The target was a protein annotated as "Plasmid stabilization system", from a mine drainage metagenome.

Target sequence: MATLRFTAPAREDLRALYAFIAADGPDRARTFAEKIYARCMLLTTHPLAGRARPEFSFVDQGLRSLPVRPIIVFYRYDELLDVVDIVRVVDGRRDLHTLFAD

Starting nanobody, numbered sequentially along the chain: QVQLVESGGGLVQAGGSLRLSCAASGSTSGIFMTGWYRQAPGKQRELVAVIFSEGYTEYADSVEGRSTISSDNAKNTVYLQLSSLKPEDTAVYYCNAKAEPGGDLFDVIDYWGQGTQVTVSS

Folding the sequences together gives this model.
């Protein structure tokens, strides 16, 4: 079973999403955050379950995505360390190409 | 501190059912998620199912449709009902609880039970 980690950008993404949703309803924000966490936990057993994203390889080789509608979770799997790194957690309706430019 | 005790394992024929129990004691108010894992001989431990304190659940594909995770908060107990059991389900089943002492879902404390053996005969 792989180790699950959240990068600093991914933690910031989740906090921002939580705050945005919580403005409408704190219970809804918590339920959504739990859903994202649970889906990420399933990657610890099936780290290659997400879609490969080679179009972003110039930014992050081995990047994969897992949809949690309307959100997309971006992650990578380090086979040597057996680690799933959650890299970003973003609204899939955004222009994804601008996401990986600073 | 949290202590977890699993029970309900045993020998069952293929096609049968079992209900596993995970009883939690100690400082249980900080637990936000409880899960069942299993480890077959010579294999890595794998996630089976999780339940959050608000009742949201998720299942691994290998047991979806054949398992139900549930909680009885009055008893501080989480159950895993397994049905249509196959020899491939033979494993030690472990209960895990996750607590968030600082409210940060990313840095959690894991508590593990000792495990309960499930053996499915053909």
């Amino acid at each position: 079973m792989a180790t699950l980690r959240f990068t600093a950008p991914a933690r910031e993404d989740l906090r921002a999403l939580y705050a945005f949703i919580a403005a409408d309803g704190p219970d809804r924000a918590r339920t959504f955050a739990e859903k994202i966490y649970a889906r990420c936990m399933l990657l610890t057993t099936h780290p290659l379950a997400g879609r490969a994203r080679p179009e972003f390889s110039f930014v992050d080789q081995g990047l994969r995505s897992l949809p949690v509608r309307p959100i997309i979770v971006f992650y990578r799997y380090d086979e040597l360390l057996d680690v799933v790194d959650i890299v970003r957690v973003v609204d899939g309706r955004r222009d994804l190409h601008t996401l990986f430019a600073d | 501190q949290v202590q977890l005790v699993e029970s309900g394992g045993g020998l069952v024929q293929a096609g049968g059912s079992l209900r596993l129990s995970c009883a939690a004691s100690g400082s249980t108010s900080g637990i936000f998620m409880t899960g069942w894992y299993r480890q077959a001989p010579g294999k890595q431990r794998e996630l089976v199912a999780v339940i959050f304190s608000e009742g949201y659940t998720e299942y691994a594909d290998s047991v979806e449709g054949r398992s139900t995770i549930s909680s009885d908060n009055a008893k501080n107990t989480v159950y895993l009902q397994l049905s249509s059991l196959k020899p491939e389900d033979t494993a030690v089943y472990y209960c895990n609880a996750k607590a968030e002492p600082g409210g940060d879902l990313f840095d959690v404390i894991d508590y593990w039970g000792q495990g309960t053996q499930v053996t499915v005969s053909s």

Every structure described here was computed, and every statement about binding was inferred from those structures without measurement.

## Variant 1: Tyr59 and Asp107

The first variant changed the binder's Tyr59 to Leu and Asp107 to Glu. Tyr59, in CDR2, had only grazed target Leu42, while Asp107, in CDR3, had formed a salt bridge with target Arg11. Under these changes, predicted affinity moved sharply downward. No reliable binding pose emerged, and neither change could be blamed individually.

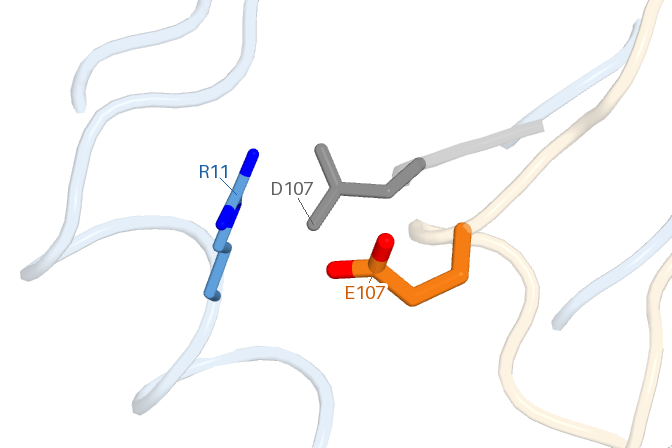
Asp107 to Glu near target Arg11, with the old side chain in gray, the new one in orange and target residues in blue. Dashes in these pictures mark polar contacts in a single prediction; some don't hold up in repeat predictions, and the text doesn't count them.

## Variant 2: Tyr56

Tyr56 of CDR2, which lay against target Lys35, was changed to Thr. Introducing threonine brought a large decline in predicted binding. The complex could not be modelled with confidence, perhaps because a short, branched side chain could not cover the hydrocarbon stem of the lysine.

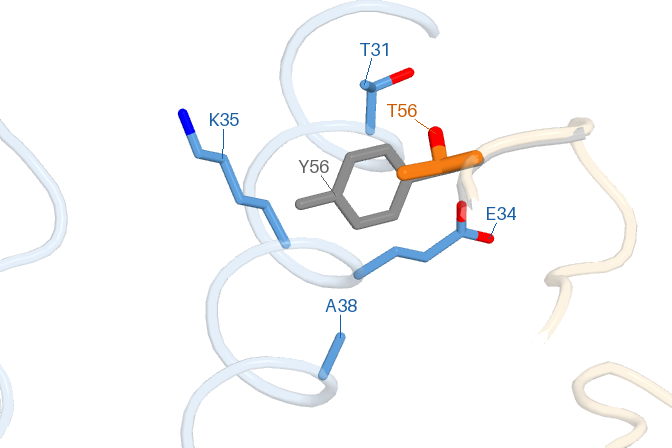
Tyr56 to Thr, overlaid on the earlier pose, with target Thr31, Glu34, Lys35 and Ala38.

## Variant 3: Phe52 and Glu54

In CDR2, Phe52 was changed to Tyr and Glu54 to Tyr. Phe52 had packed against target Glu34, Tyr37 and Ala38; Glu54 had paired with target Arg30 while lying near the like charge of Glu34. The double substitution reduced predicted affinity for the target. Without a dependable pose, the cause remained unclear.

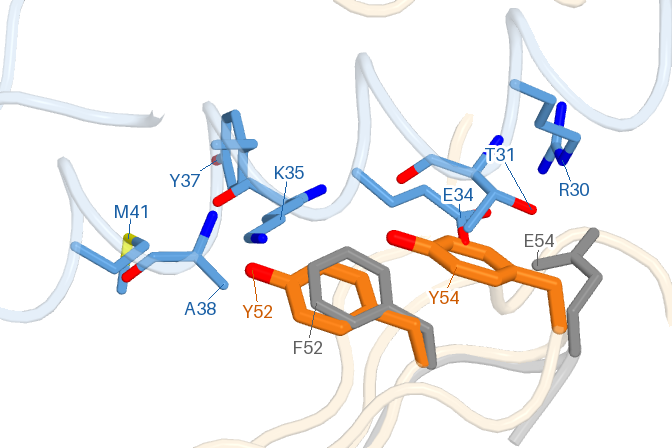
Phe52 to Tyr and Glu54 to Tyr, overlaid on the earlier pose, with target residues including Arg30, Glu34, Tyr37 and Ala38.

## Variant 4: Tyr56

Tyr56, the binder's contact with target Lys35, was next changed to Met. Under this change, predicted affinity hardly moved, and the starting sequence remained the working design. Methionine still lay against Lys35, suggesting that a long nonpolar chain could stand in for the ring. Elsewhere, binder Trp112 met target Met1, and binder Asp104 lost its salt bridge to target Arg15.

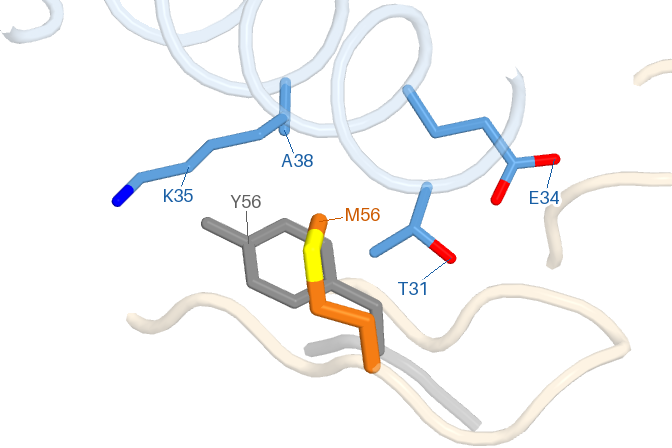
Tyr56 to Met with target Thr31, Glu34, Lys35 and Ala38.

## Variant 5: Ser53

Ser53 of CDR2, in marginal contact with target Arg30, was changed to Asp. Introducing aspartate produced a steep decline in predicted binding. No trustworthy pose was found. Although Arg30 offered a positive partner, another acid beside binder Glu54 and target Glu34 may have concentrated too much negative charge.

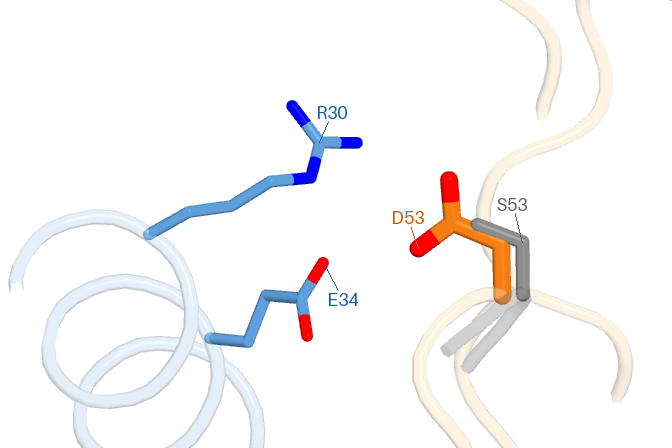
Ser53 to Asp, overlaid on the earlier pose, with target Arg30 and Glu34.

## Variant 6: Leu105

Leu105 of CDR3, which brushed target Ala33 and Tyr37, was changed to Pro. The substitution greatly reduced predicted affinity, leaving the binder's placement uncertain. Proline restricts the backbone and lacks an amide hydrogen, so it may have distorted the loop that presented the neighbouring Phe106.

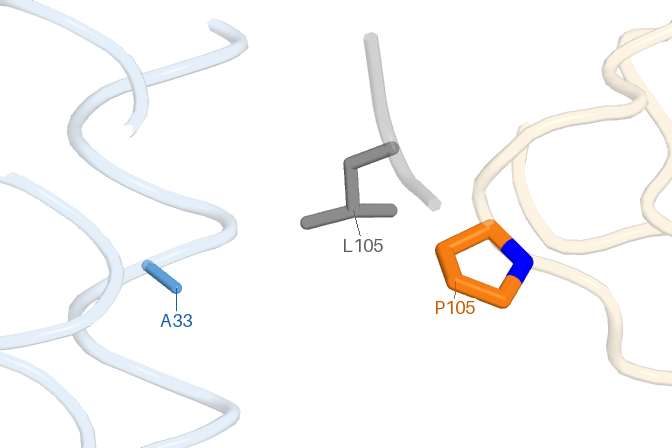
Leu105 to Pro, overlaid on the earlier pose, with target Ala33.

## Variant 7: Phe106

Phe106 of CDR3 was changed to Val. Its ring had nestled among target Phe6, Arg11, Leu14 and Arg15. Under this change, predicted affinity fell steeply, and no convincing complex formed in the model. Valine was probably too small to fill a site lined by hydrophobic residues and arginine stems.

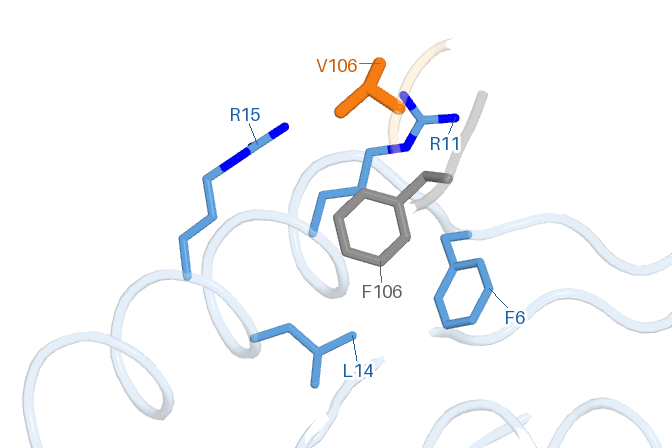
Phe106 to Val, overlaid on the earlier pose, with target Phe6, Arg11, Leu14 and Arg15.

## Variant 8: Phe52

Phe52 to Tyr was then tested alone, at the binder's contact with target Glu34, Tyr37 and Ala38. Adding this single hydroxyl caused a large decline in predicted binding, with no reliable pose. The site may have lacked room or a partner for a polar group. Why the same change cost less alongside Glu54 to Tyr was unexplained.

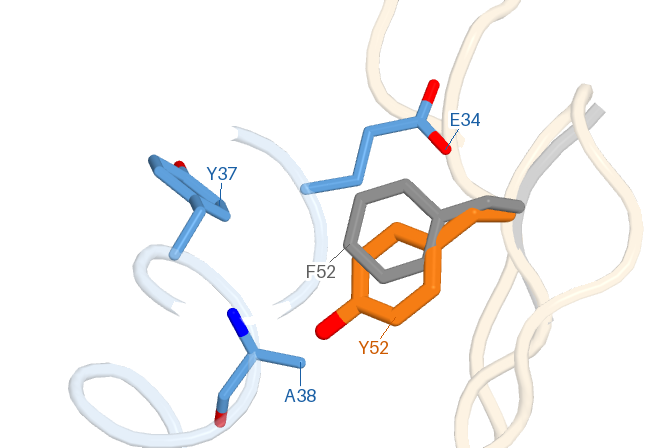
Phe52 to Tyr, overlaid on the earlier pose, with target Glu34, Tyr37 and Ala38.

## Variant 9: Lys98

Lys98 of CDR3, which rested on target Met41, was changed to Arg. The substitution enhanced predicted affinity, and this variant became the working design. Arg98 formed a hydrogen bond with target Tyr37, plausibly through the reach and multiple donors of its guanidinium group. Binder Glu46, Tyr56 and Trp112 also gained contacts with target Thr45, Thr31 and Met1, respectively.

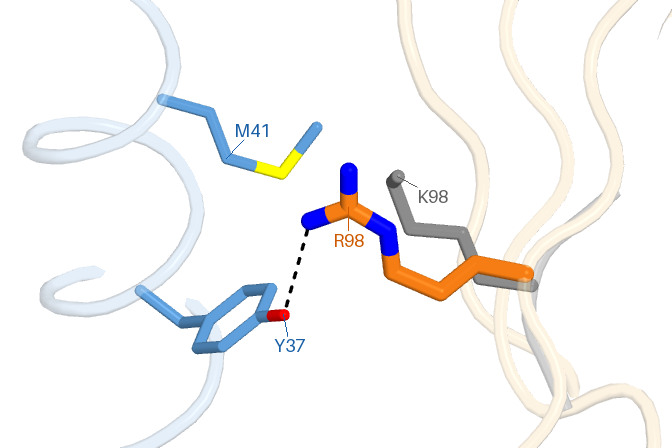
Lys98 to Arg with target Tyr37 and Met41.

## Variant 10: Leu105

The binder's Leu105, now only skimming target Tyr37, was changed to Met. Under this change, predicted affinity moved upward, and Met105 was carried forward. It packed against Tyr37 and made a backbone hydrogen bond to it, probably because an unbranched, flexible chain settled more closely on the ring. The gain came despite binder Glu54 losing its salt bridge to target Arg30.

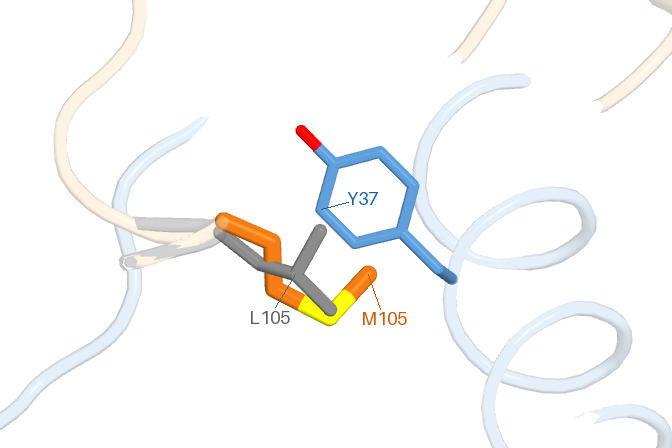
Leu105 to Met with target Tyr37.

## Variant 11: Glu58

Glu58 of CDR2, which lay against target Ala38, was changed to Asp. Introducing the shorter acid led to a decline in predicted binding. Asp58 kept that contact and added packing and a salt bridge with target Arg39, while binder Tyr56 lost target Thr31. These contacts did not readily explain the result, although exposed salt bridges often contribute little.

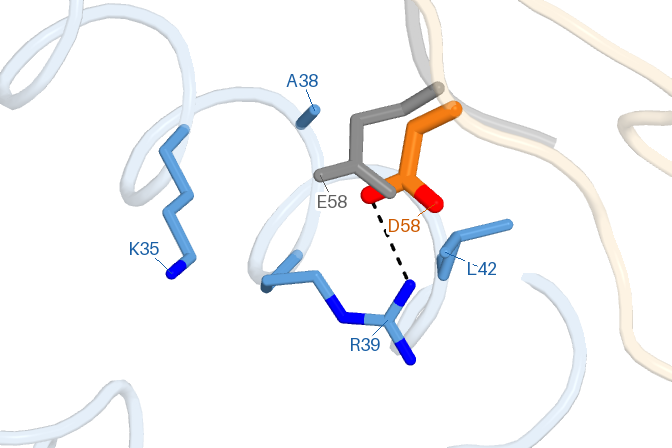
Glu58 to Asp with target Lys35, Ala38, Arg39 and Leu42.

## Variant 12: Met33 and Phe52

The binder's Met33 was changed to Trp and Phe52 to Arg. Met33, in CDR1, had covered target Tyr37 and Met41, next to the contacts of Phe52 with target Glu34, Tyr37 and Ala38. Together, the substitutions severely reduced predicted affinity, and no credible pose remained. Added bulk, a buried charge or both could have been responsible.

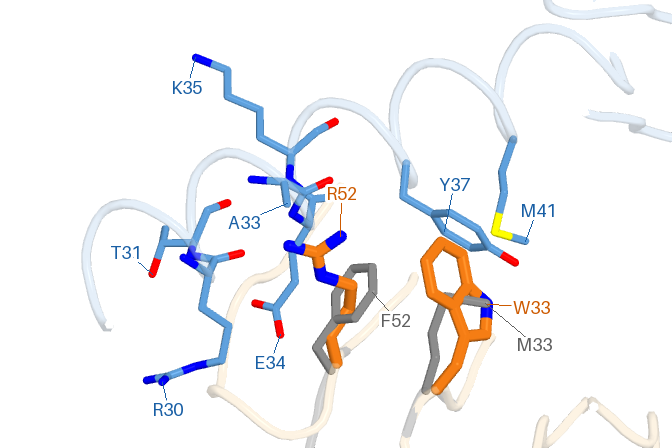
Met33 to Trp and Phe52 to Arg, overlaid on the earlier pose, with target residues including Glu34, Tyr37 and Met41.

## Variant 13: Met33 and Glu54

The binder's Met33 was changed to Leu and Glu54 to Gly. Met33 had packed on target Tyr37 and Met41, while Glu54 had leaned on target Arg30, close to the acidic Glu34. Under these changes, predicted affinity rose, and both entered the working design. Leu33 preserved the hydrophobic contacts, and Gly54 scarcely reached Arg30. Relief of charge repulsion or a better fit of leucine could have helped, but their effects were not separated.

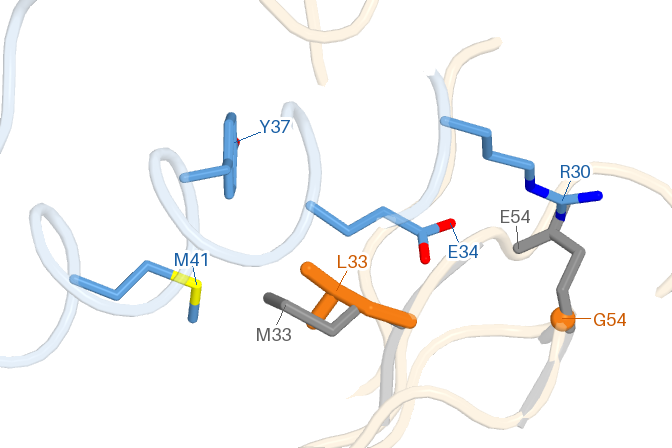
Met33 to Leu and Glu54 to Gly with target Arg30, Glu34, Tyr37 and Met41.

## Variant 14: Asp104

Asp104 of CDR3, which formed a salt bridge with target Arg15, was changed to Tyr. Introducing the ring brought a decline in predicted binding. Tyr104 found no lasting partner, so the lost charge pair was a likely cause. Binder Tyr56 also shifted from target Thr31 to Ala38, and binder Glu58 reached target Leu42.

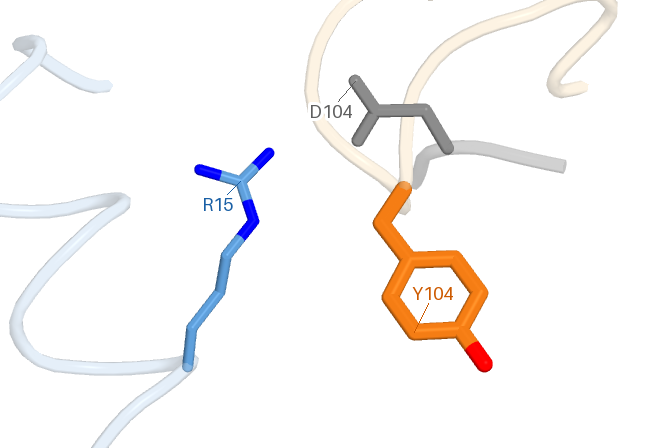
Asp104 to Tyr with target Arg15.

## Variant 15: Phe32

Phe32 of CDR1, then in contact with target Tyr37, was changed to Leu. The substitution was essentially neutral for predicted affinity and was not retained. Leu32 made no consistent contact with the target, but binder Arg98 now packed against Tyr37 and may have compensated.

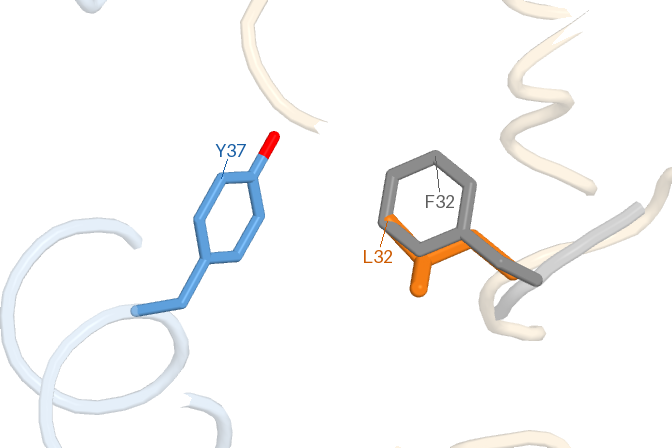
Phe32 to Leu with target Tyr37.

## Variant 16: Tyr56

The binder's Tyr56, by now spanning target Thr31, Glu34 and Lys35, was changed to Gly. Under this change, predicted affinity moved downward. Only a faint contact with Glu34 remained, consistent with a need for a long side chain here. The contacts did not explain why glycine cost less than threonine had in the starting design.

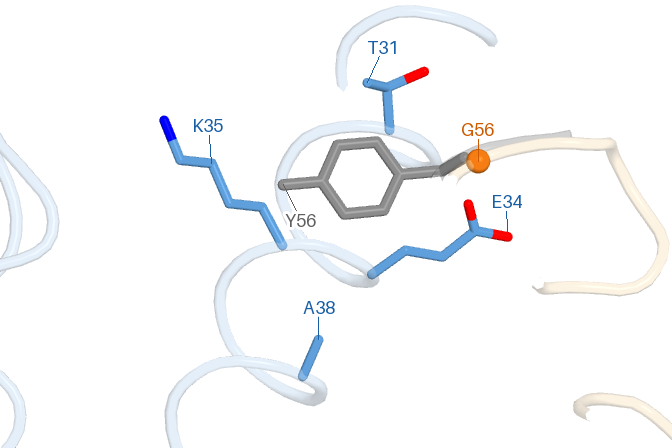
Tyr56 to Gly with target Thr31, Glu34, Lys35 and Ala38.

## Variant 17: Arg98

The binder's Arg98, hydrogen-bonded to target Tyr37, was changed to Tyr. Introducing tyrosine gave a large decline in predicted binding. Tyr98 held no stable contact with the target, and binder Tyr56 again traded target Thr31 for Ala38. A rigid ring apparently could not follow the path of the flexible, positively charged lysine or arginine.

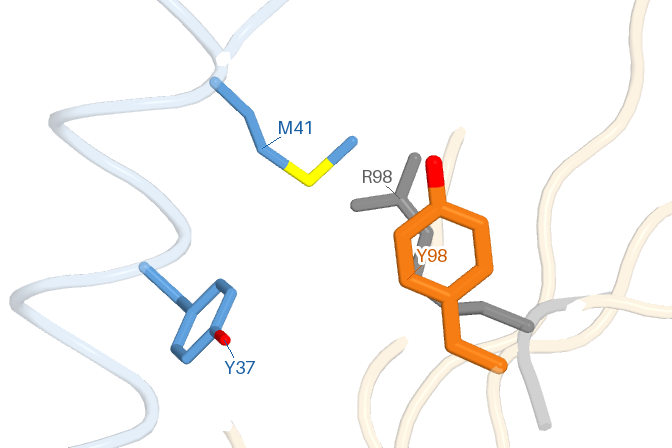
Arg98 to Tyr with target Tyr37 and Met41.

## Variant 18: Asp104

Asp104, the binder's partner for target Arg15, was changed to Leu. The substitution greatly reduced predicted affinity. Leu104 packed on target Tyr18 instead, and binder Met105 lost its backbone hydrogen bond to target Tyr37. CDR2 also shifted, with gains including a backbone hydrogen bond from Gly54 to target Glu34. Since the salt bridge had lapsed harmlessly in variant 4, displacement of CDR3 may have added to the cost.

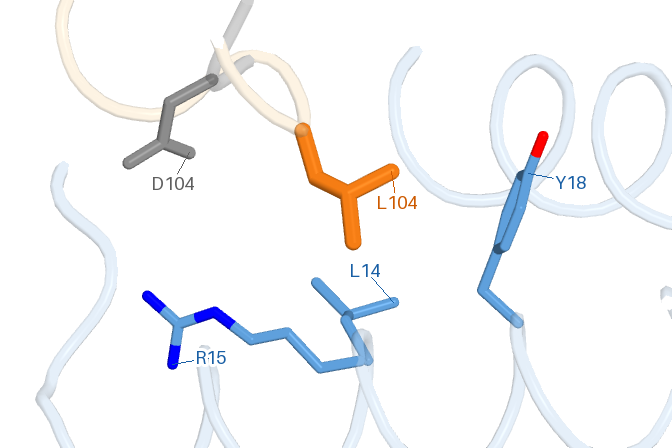
Asp104 to Leu, with the earlier binder overlaid on the new pose, beside target Leu14, Arg15 and Tyr18.

## Variant 19: Phe52

The binder's Phe52, seated on target Glu34, Tyr37 and Ala38, was changed to Leu. Under this change, predicted affinity declined. Leu52 no longer reached Ala38, neighbouring CDR2 contacts rearranged, and binder Met105 lost its backbone hydrogen bond to target Tyr37. With tyrosine also disfavoured, the site seemed to suit a flat, wholly nonpolar ring.

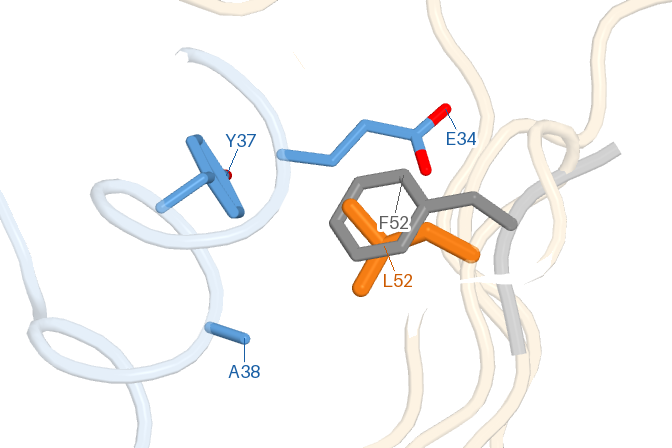
Phe52 to Leu with target Glu34, Tyr37 and Ala38.

## The resulting design

The best design overall was variant 13, which combined Met33 to Leu, Glu54 to Gly, Lys98 to Arg and Leu105 to Met. Its interface was modelled with confidence, and it was predicted to bind far better than the starting nanobody.

Final sequence: QVQLVESGGGLVQAGGSLRLSCAASGSTSGIFLTGWYRQAPGKQRELVAVIFSGGYTEYADSVEGRSTISSDNAKNTVYLQLSSLKPEDTAVYYCNARAEPGGDMFDVIDYWGQGTQVTVSS

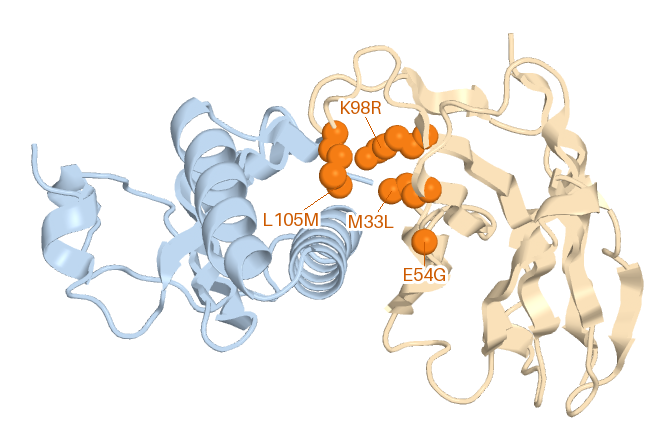
The final complex, with the target in pale blue, the binder in pale orange and side chains differing from the start as orange spheres.

## What the target favoured

The predictions favoured close packing along the target helix bearing Tyr37, Ala38 and Met41. On the binder, this meant phenylalanine at 52, an aliphatic residue at 33, methionine at 105 and arginine at 98 to hydrogen-bond with target Tyr37. Position 56 suited a long side chain, tyrosine or methionine, across target Lys35. Glutamate was preferred to aspartate at 58, whereas 54 could do without its acid, at least alongside Leu33.

A second patch favoured the binder's Phe106 against target Phe6, Arg11 and Leu14, with Asp104 facing target Arg15. Framework contacts with target Met1 and Thr45 completed the interface but were not tested.

The predictions argued against shrinking binder residues 52, 56 or 106, adding a hydroxyl at 52, or placing aspartate at 53, tyrosine at 98, proline at 105 or a hydrophobic residue at 104. A new salt bridge did not by itself ensure better predicted binding.